The target was a DUF5082 domain-containing protein from Bacillaceae.

Target sequence: MSLPYYYELLREKKEQLRRLQHCQGELQGSQQEFNYYKRLVADPQLSAATWKGMRASEFDQIRNGPMMGSYEDIIGPQFSAALGALSTKIIQIEGEIQSIRQVIANLEAEERRERERAQAAK

Starting nanobody sequence: QVQLVEYGGGSVQAGGYLRLSCVASGSISDIDSIGWYRQAPGKERELVASIFSSGSTYYADSVKGRFTISRDNAKNTVYLQMNSLKPEDTAVYYCAAESIFTLTPAYWGQGTQVTVSS

Structure prediction before any mutation:
């Protein structure tokens, strides 16, 4: 395989890495929003303006009910699993980039040596 | 836009150790990795080790098990711990940074000499 092939492969892997890093940032932001809304539901003082007309006892039933427990058990682990898988893929792509970089460096060194030998033969 | 300064070079005897530092400053938000390269007299510059923003590391086969690259994000500093040094490790060591937008290192330090005596 030639230098143009490995440079194109490197370009593709760097674009993949950039997209994964963007996705990671979006997912971390969504996790922060979820945690913020979860805290608002658990604290009536923070959400009082949002809960106009709702009595404190009704709000407490929502906050302390089994439905909130189910959300925490489902949504929290889903964020953690997705972030873990994303981190694993990012590390894999970074390793591939470094392997490609090493191949490119070796091929460039070979080309420089070939040019130097050709120049000296003149 | 990005400045890299190497510290920690010097002379040691074979079997010794050195620790190099690379301090990065400037517009570092687009840098996806920082690496150490070395160039011995009469030889090509070669990649020795690198570290990504994620913490992933890479080592050339010639230094695996002897060199360790690490990063301190609070200080914007990358370190190269070089153990069990050999005379063939003698070279000028360069810190280099790659942007995620480019295919080659965009920024280089001025280099620091490492000399290993037998």
């Amino acid at each position: 395989m030639s230098l143009p092939y490995y440079y194109e492969l490197l370009r593709e892997k760097k674009e993949q890495l950039r997209r994964l890093q963007h996705c990671q940032g979006e997912l971390q932001g969504s996790q922060q929003e979820f945690n913020y809304y979860k805290r608002l539901v658990a604290d009536p003082q923070l959400s009082a303006a949002t809960w106009k007309g709702m009595r404190a006892s009704e709000f407490d039933q929502i906050r302390n009910g089994p439905m909130m427990g189910s959300y925490e058990d489902i949504i929290g682990p889903q964020f953690s699993a997705a972030l873990g898988a994303l981190s694993t893929k990012i590390i894999q792509i970074e390793g591939e980039i470094q392997s490609i970089r090493q191949v490119i460096a070796n091929l460039e060194a070979e080309e420089r040596r070939e040019r130097e030998r050709a120049q000296a033969a003149k | 836009q990005v400045q890299l300064v190497e510290y920690g070079g010097g002379s040691v005897q074979a079997g010794g150790y050195l620790r190099l530092s690379c301090v990065a400053s400037g517009s570092i938000s687009d840098i996806d990795s920082i690496g150490w390269y070395r160039q011995a007299p009469g030889k090509e510059r070669e990649l020795v080790a690198s570290i990504f923003s994620s913490g992933s590391t890479y080592y050339a086969d010639s230094v695996k098990g002897r060199f360790t690259i690490s990063r301190d994000n609070a200080k914007n500093t990358v370190y190269l711990q070089m153990n069990s040094l050999k005379p063939e490790d003698t070279a000028v060591y360069y810190c280099a940074a790659e942007s995620i937008f480019t295919l080659t290192p965009a920024y280089w330090g001025q280099g620091t000499q490492v000399t290993v005596s037998s």

Every structure and every verdict on binding came from a computed prediction, and none was measured.

The first mutant carried E98D, numbered sequentially along the nanobody, and its predicted affinity was about the same as the starting design's. In the CDR3 loop, E98 had formed salt bridges with the target's K14 and R101. The shorter aspartate kept both, while the binder's S33 gained a hydrogen bond to target R101. The starting design remained the running best.

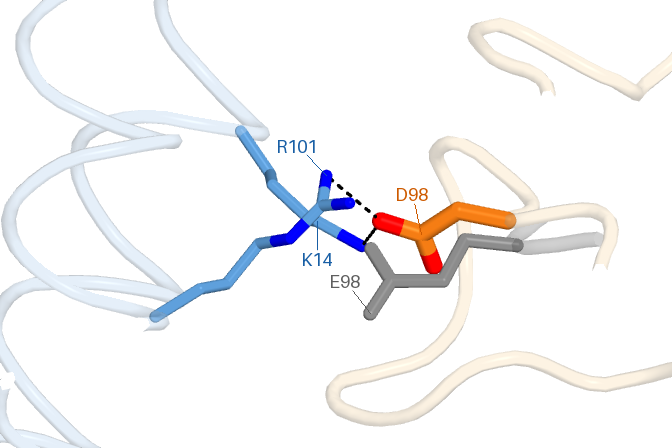
E98D beside target K14 and R101, with the old side chain in gray, the new one in orange and target residues in blue. Each close-up shows one of several predicted models, with close polar atoms joined by dashes; the discussion ignores those that don't recur across predictions.

L103F, also in CDR3, was predicted to weaken binding. Leucine had nestled against Y7, L10 and R11 on a target helix. The mutant could not be placed reliably, so it was only a guess that the rigid ring fitted that patch poorly.

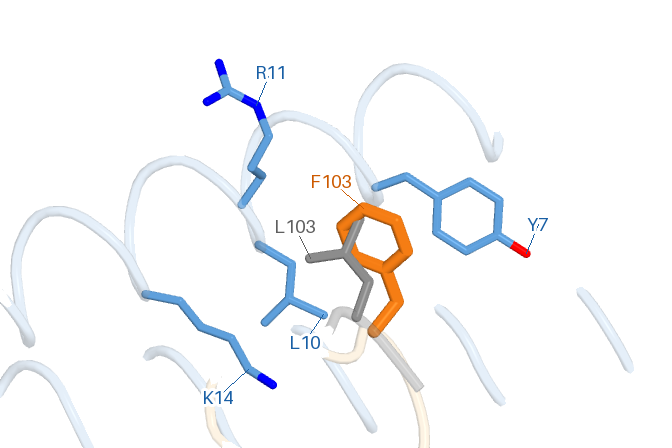
L103F with target Y7, L10, R11 and K14.

With the CDR3 swap I100L, predicted affinity rose. Isoleucine had rested against the target's L17 and R18, and leucine reached its K14 as well. Moving the side chain's branch point may have improved the fit. Meanwhile, the binder's D32 gained a hydrogen bond to target Q21 but came near the like charge of target E94. This mutant became the running best.

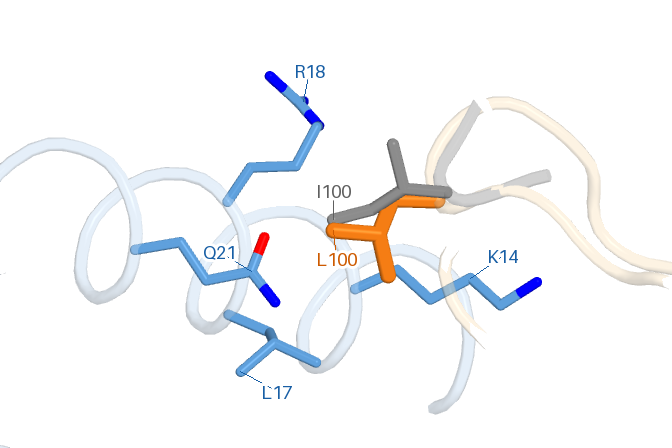
I100L among target K14, L17, R18 and Q21.

L100S, at the same position, came out behind in the prediction. Serine still touched target R18 and made a backbone hydrogen bond with it, but lost leucine's contacts with target K14 and L17. The small polar residue apparently could not replace that nonpolar surface.

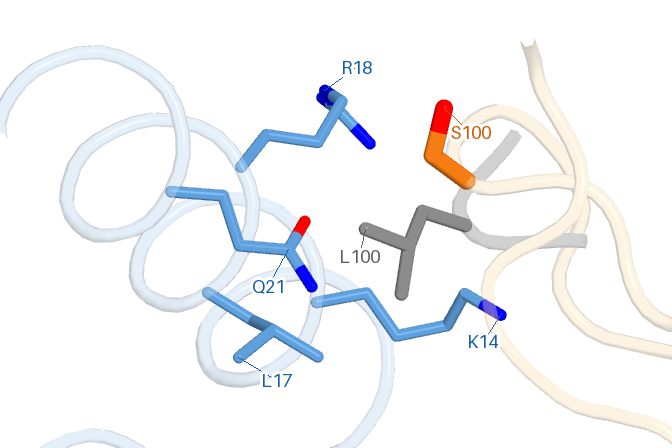
L100S facing target K14, L17, R18 and Q21.

T104S made little difference to predicted binding. This CDR3 threonine had only grazed the target's Y7 and R101, and serine grazed just the latter, so the missing methyl group probably had little to do.

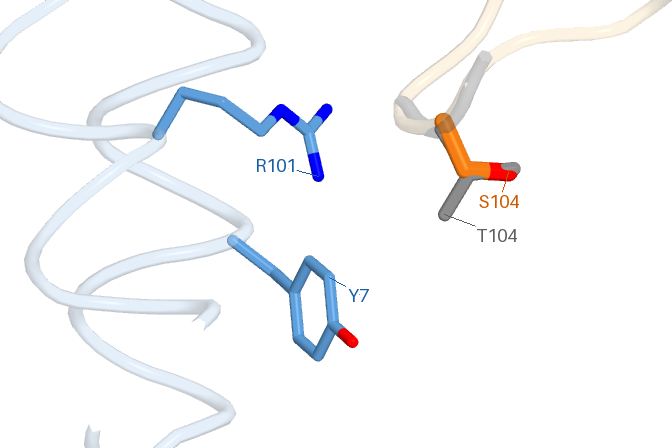
T104S near target Y7 and R101.

E98N left predicted affinity roughly unchanged. The neutral asparagine gave up the salt bridges to target K14 and R101, but the binder's D32 formed bridges to both, and its S33 hydrogen-bonded to the arginine. A nearby acid seemed able to cover for the missing charge.

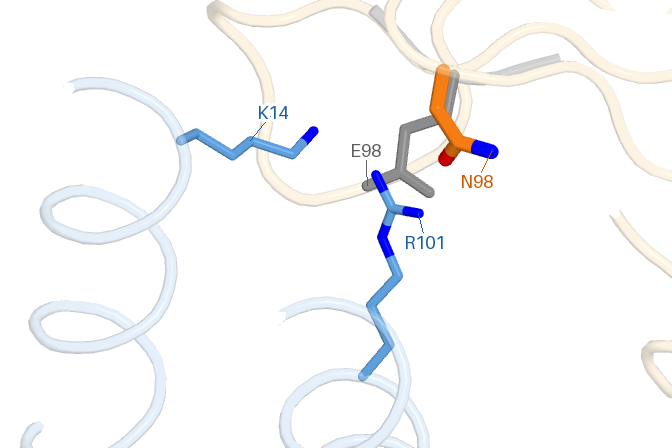
E98N alongside target K14 and R101.

S99R was expected to hurt binding badly. In CDR3, S99 had made a backbone hydrogen bond with target K14. No trustworthy model of the mutant complex emerged, but a long side chain might have disturbed the loop shape behind that bond.

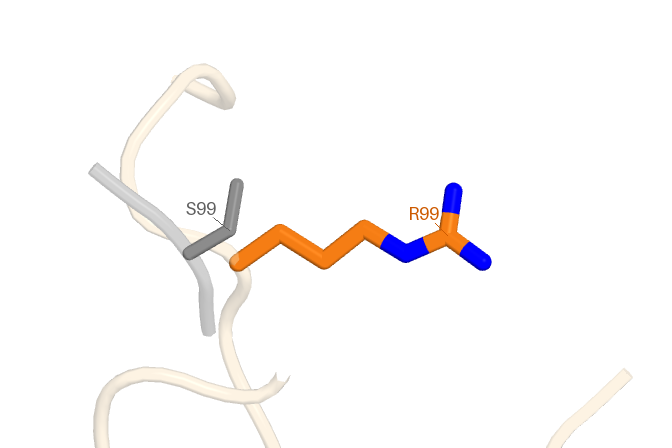
S99R, with no target residue close enough to be drawn.

The next mutant paired F52N in CDR2 with L100Q and came out about level in the prediction. F52 had lain against target E94 and Q98, whereas asparagine hydrogen-bonded to the latter. Glutamine at 100 held on to target R18 but lost K14 and L17. The nanobody also shifted, and its D32 formed salt bridges with target K14 and R101. Gains may have offset losses, though neither swap could be judged alone.

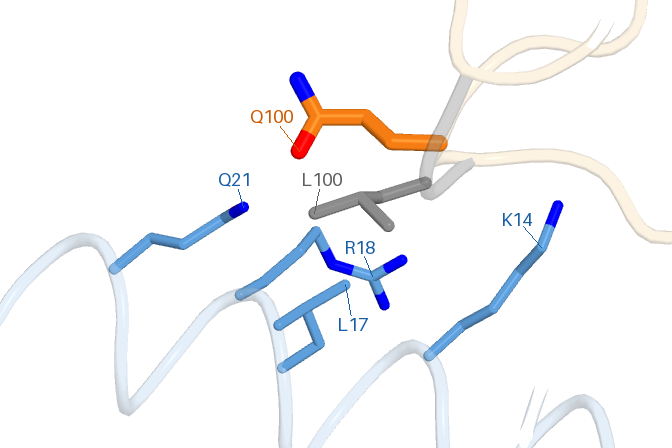
L100Q with target K14, L17, R18 and Q21.

Predicted affinity fell with L100M. Methionine is nonpolar too, but unbranched and more flexible, and it may have matched the target's K14, L17 and R18 less well than leucine did. Its own contacts were too uncertain to check.

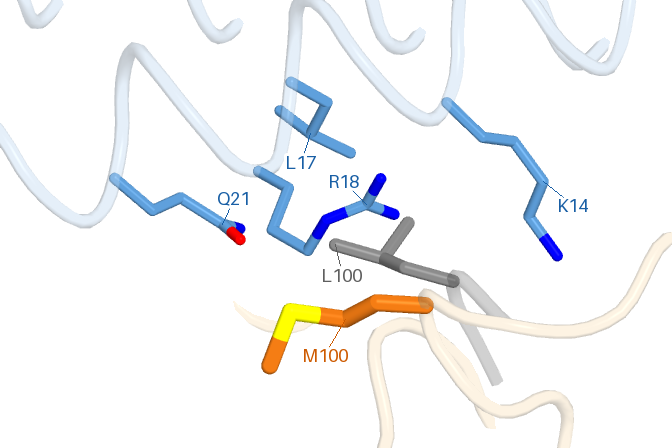
L100M beside target K14, L17, R18 and Q21.

S99W came out far behind in the prediction. Without a dependable placement, the fate of the backbone bond to target K14 was unknown. Tryptophan is uncharged, however, which suggested that arginine's trouble had gone beyond charge.

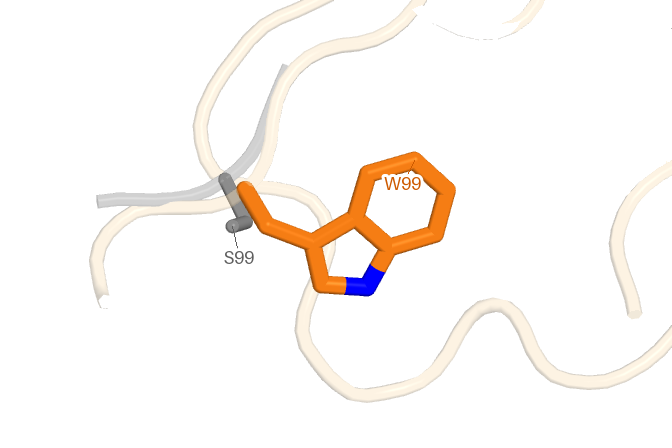
S99W, with no target residue within drawing range.

S99Y was predicted to weaken binding sharply, and it too left the complex unresolved. Three large replacements had now fared alike, suggesting that the loop needed a small residue, or serine itself, to hold its backbone against target K14.

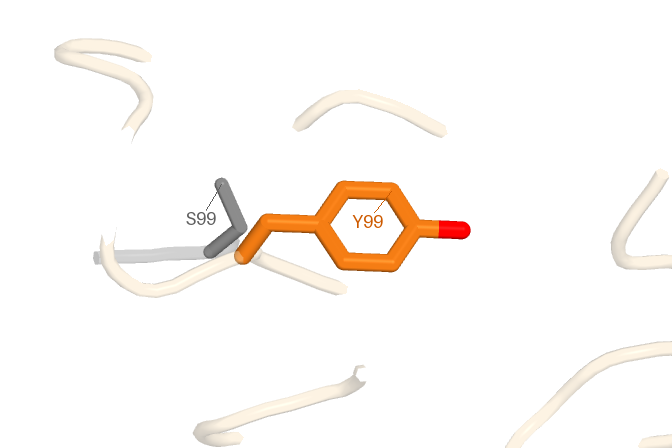
S99Y, with no target residue near enough to show.

Combining Y58N in CDR2 with F101P in CDR3 sent predicted affinity steeply down. The binder's Y58 had leaned on target Q98, and its F101 on target R18. Both aromatic rings were removed, and proline restricts the backbone, but with no reliable structure the blame could not be assigned.

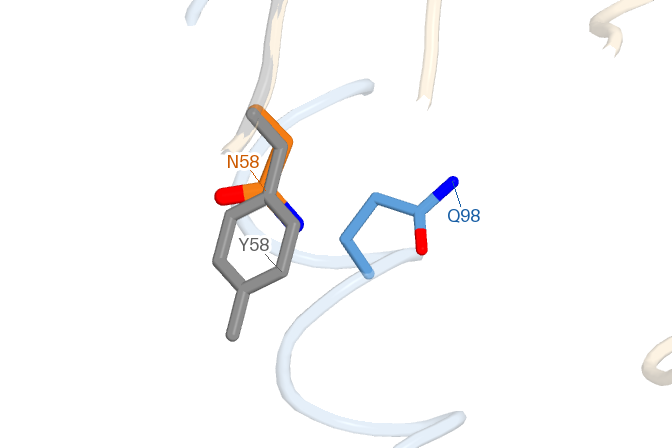
Y58N near target Q98, with the mutant laid onto the earlier design's pose.

Together, the CDR3 swaps L103D and P105E were expected to hurt. Leucine's packing against target Y7, L10 and R11 gave way to an aspartate that merely brushed R11. P105 had skimmed target R101, while the new glutamate sat near the like charge of target E108. The binder's T102 also lost its backbone bond to target K14. Lost packing and repulsion could both have contributed.

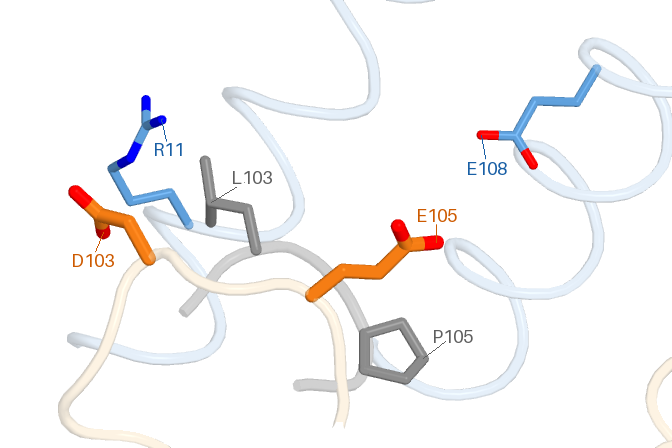
L103D and P105E with target R11 and E108, the old binder laid onto the new pose.

F101Q neither helped nor hurt noticeably in the prediction. The ring had rested on target R18, and glutamine found no lasting partner, so that contact looked dispensable. The running best still carried only I100L.

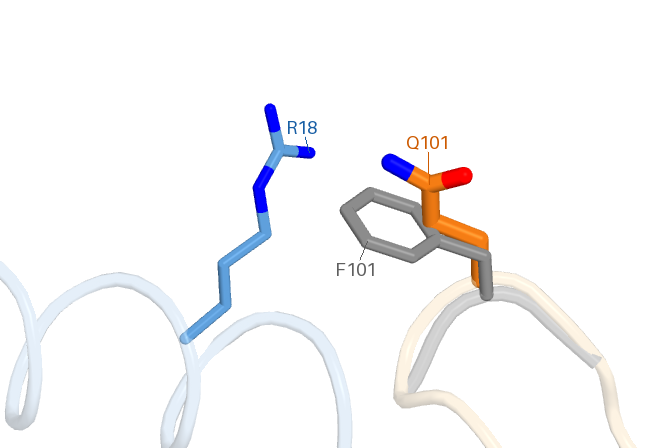
F101Q next to target R18.

S56L, in CDR2, was predicted to strengthen binding greatly. Serine had hydrogen-bonded to target E94, whereas leucine lay against both E94 and I91, probably covering nonpolar helix surface beyond serine's reach. Elsewhere, the binder's F52 gained contact with target I97, its D32 a salt bridge to target K14 and its S33 a hydrogen bond to target R101, although its L100 slipped off that lysine. S56L joined I100L in the running best.

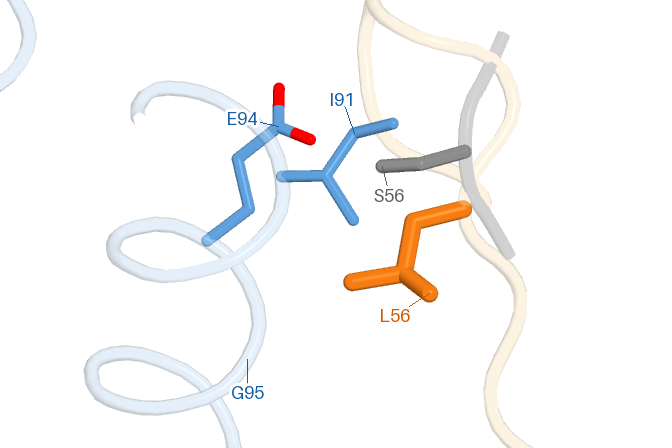
S56L with target I91, E94 and G95.

With Y58F, predicted affinity dropped a long way. Only a hydroxyl was removed, yet the ring moved from target Q98 to Q102 and A105 as the nanobody shifted. The binder's S33 and S50 lost their hydrogen bonds to target R101 and Q98, and new framework salt bridges apparently did not compensate. Tyrosine had hydrogen-bonded to target Q102 in some models, though not in the running best, so a role for the hydroxyl in positioning was only an inference.

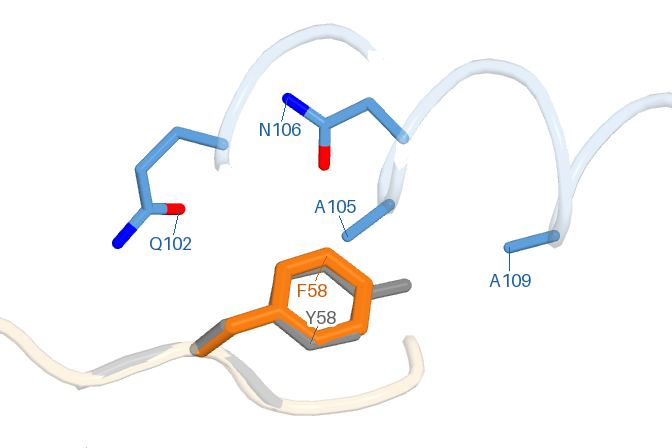
Y58F with target Q102, A105, N106 and A109, the old binder laid onto the new pose.

A mutant combining D32I in CDR1 with E98D came out ahead in the prediction. D32 had formed salt bridges with target K14 and R101, while isoleucine instead settled against the target's K14, L17 and I97. The binder's D98 kept the bridges that glutamate had made to both basic residues. E98D alone had been neutral in the starting design, which hinted that the new packing mattered, but D32I was never tried alone. Both swaps were kept.

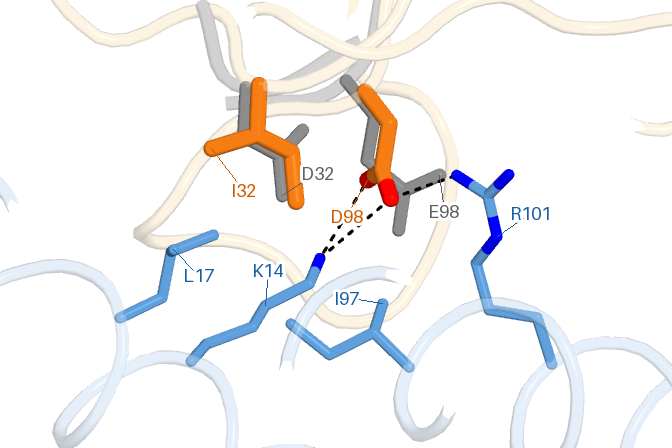
D32I and E98D among target K14, L17, I97 and R101.

The best design overall thus carried D32I, S56L, E98D and I100L. It came out far ahead of the start in the prediction, with an interface modelled at moderate confidence.

Final sequence: QVQLVEYGGGSVQAGGYLRLSCVASGSISDIISIGWYRQAPGKERELVASIFSSGLTYYADSVKGRFTISRDNAKNTVYLQMNSLKPEDTAVYYCAADSLFTLTPAYWGQGTQVTVSS

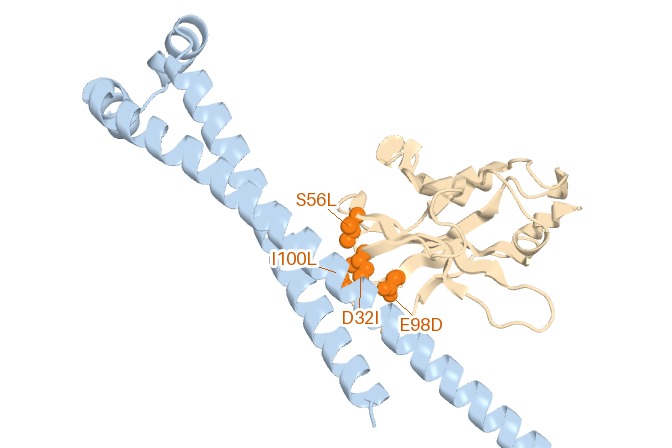
The whole final complex, with the target in pale blue, the binder in pale orange and side chains that differ from the start as orange spheres.

Against this target, the predictions favored branched nonpolar side chains on the helices: leucine at binder position 56 against target I91 and E94, leucine at 100 against target L17 and R18, and leucine at 103 against target Y7, L10 and R11. They also favored isoleucine at 32 when paired with aspartate at 98. One acid facing the target's K14 and R101 appeared to be enough.

Serine at binder position 99 and tyrosine at 58 were best left alone, while binder positions 101 and 104 tolerated glutamine and serine respectively. The binder's F52 added packing, and its S33, S50, S54 and T102 supplied hydrogen bonds. The predictions argued against bulk at 99, serine or methionine at 100, phenylalanine at 58 or 103, Y58N combined with F101P, and paired acids at 103 and 105.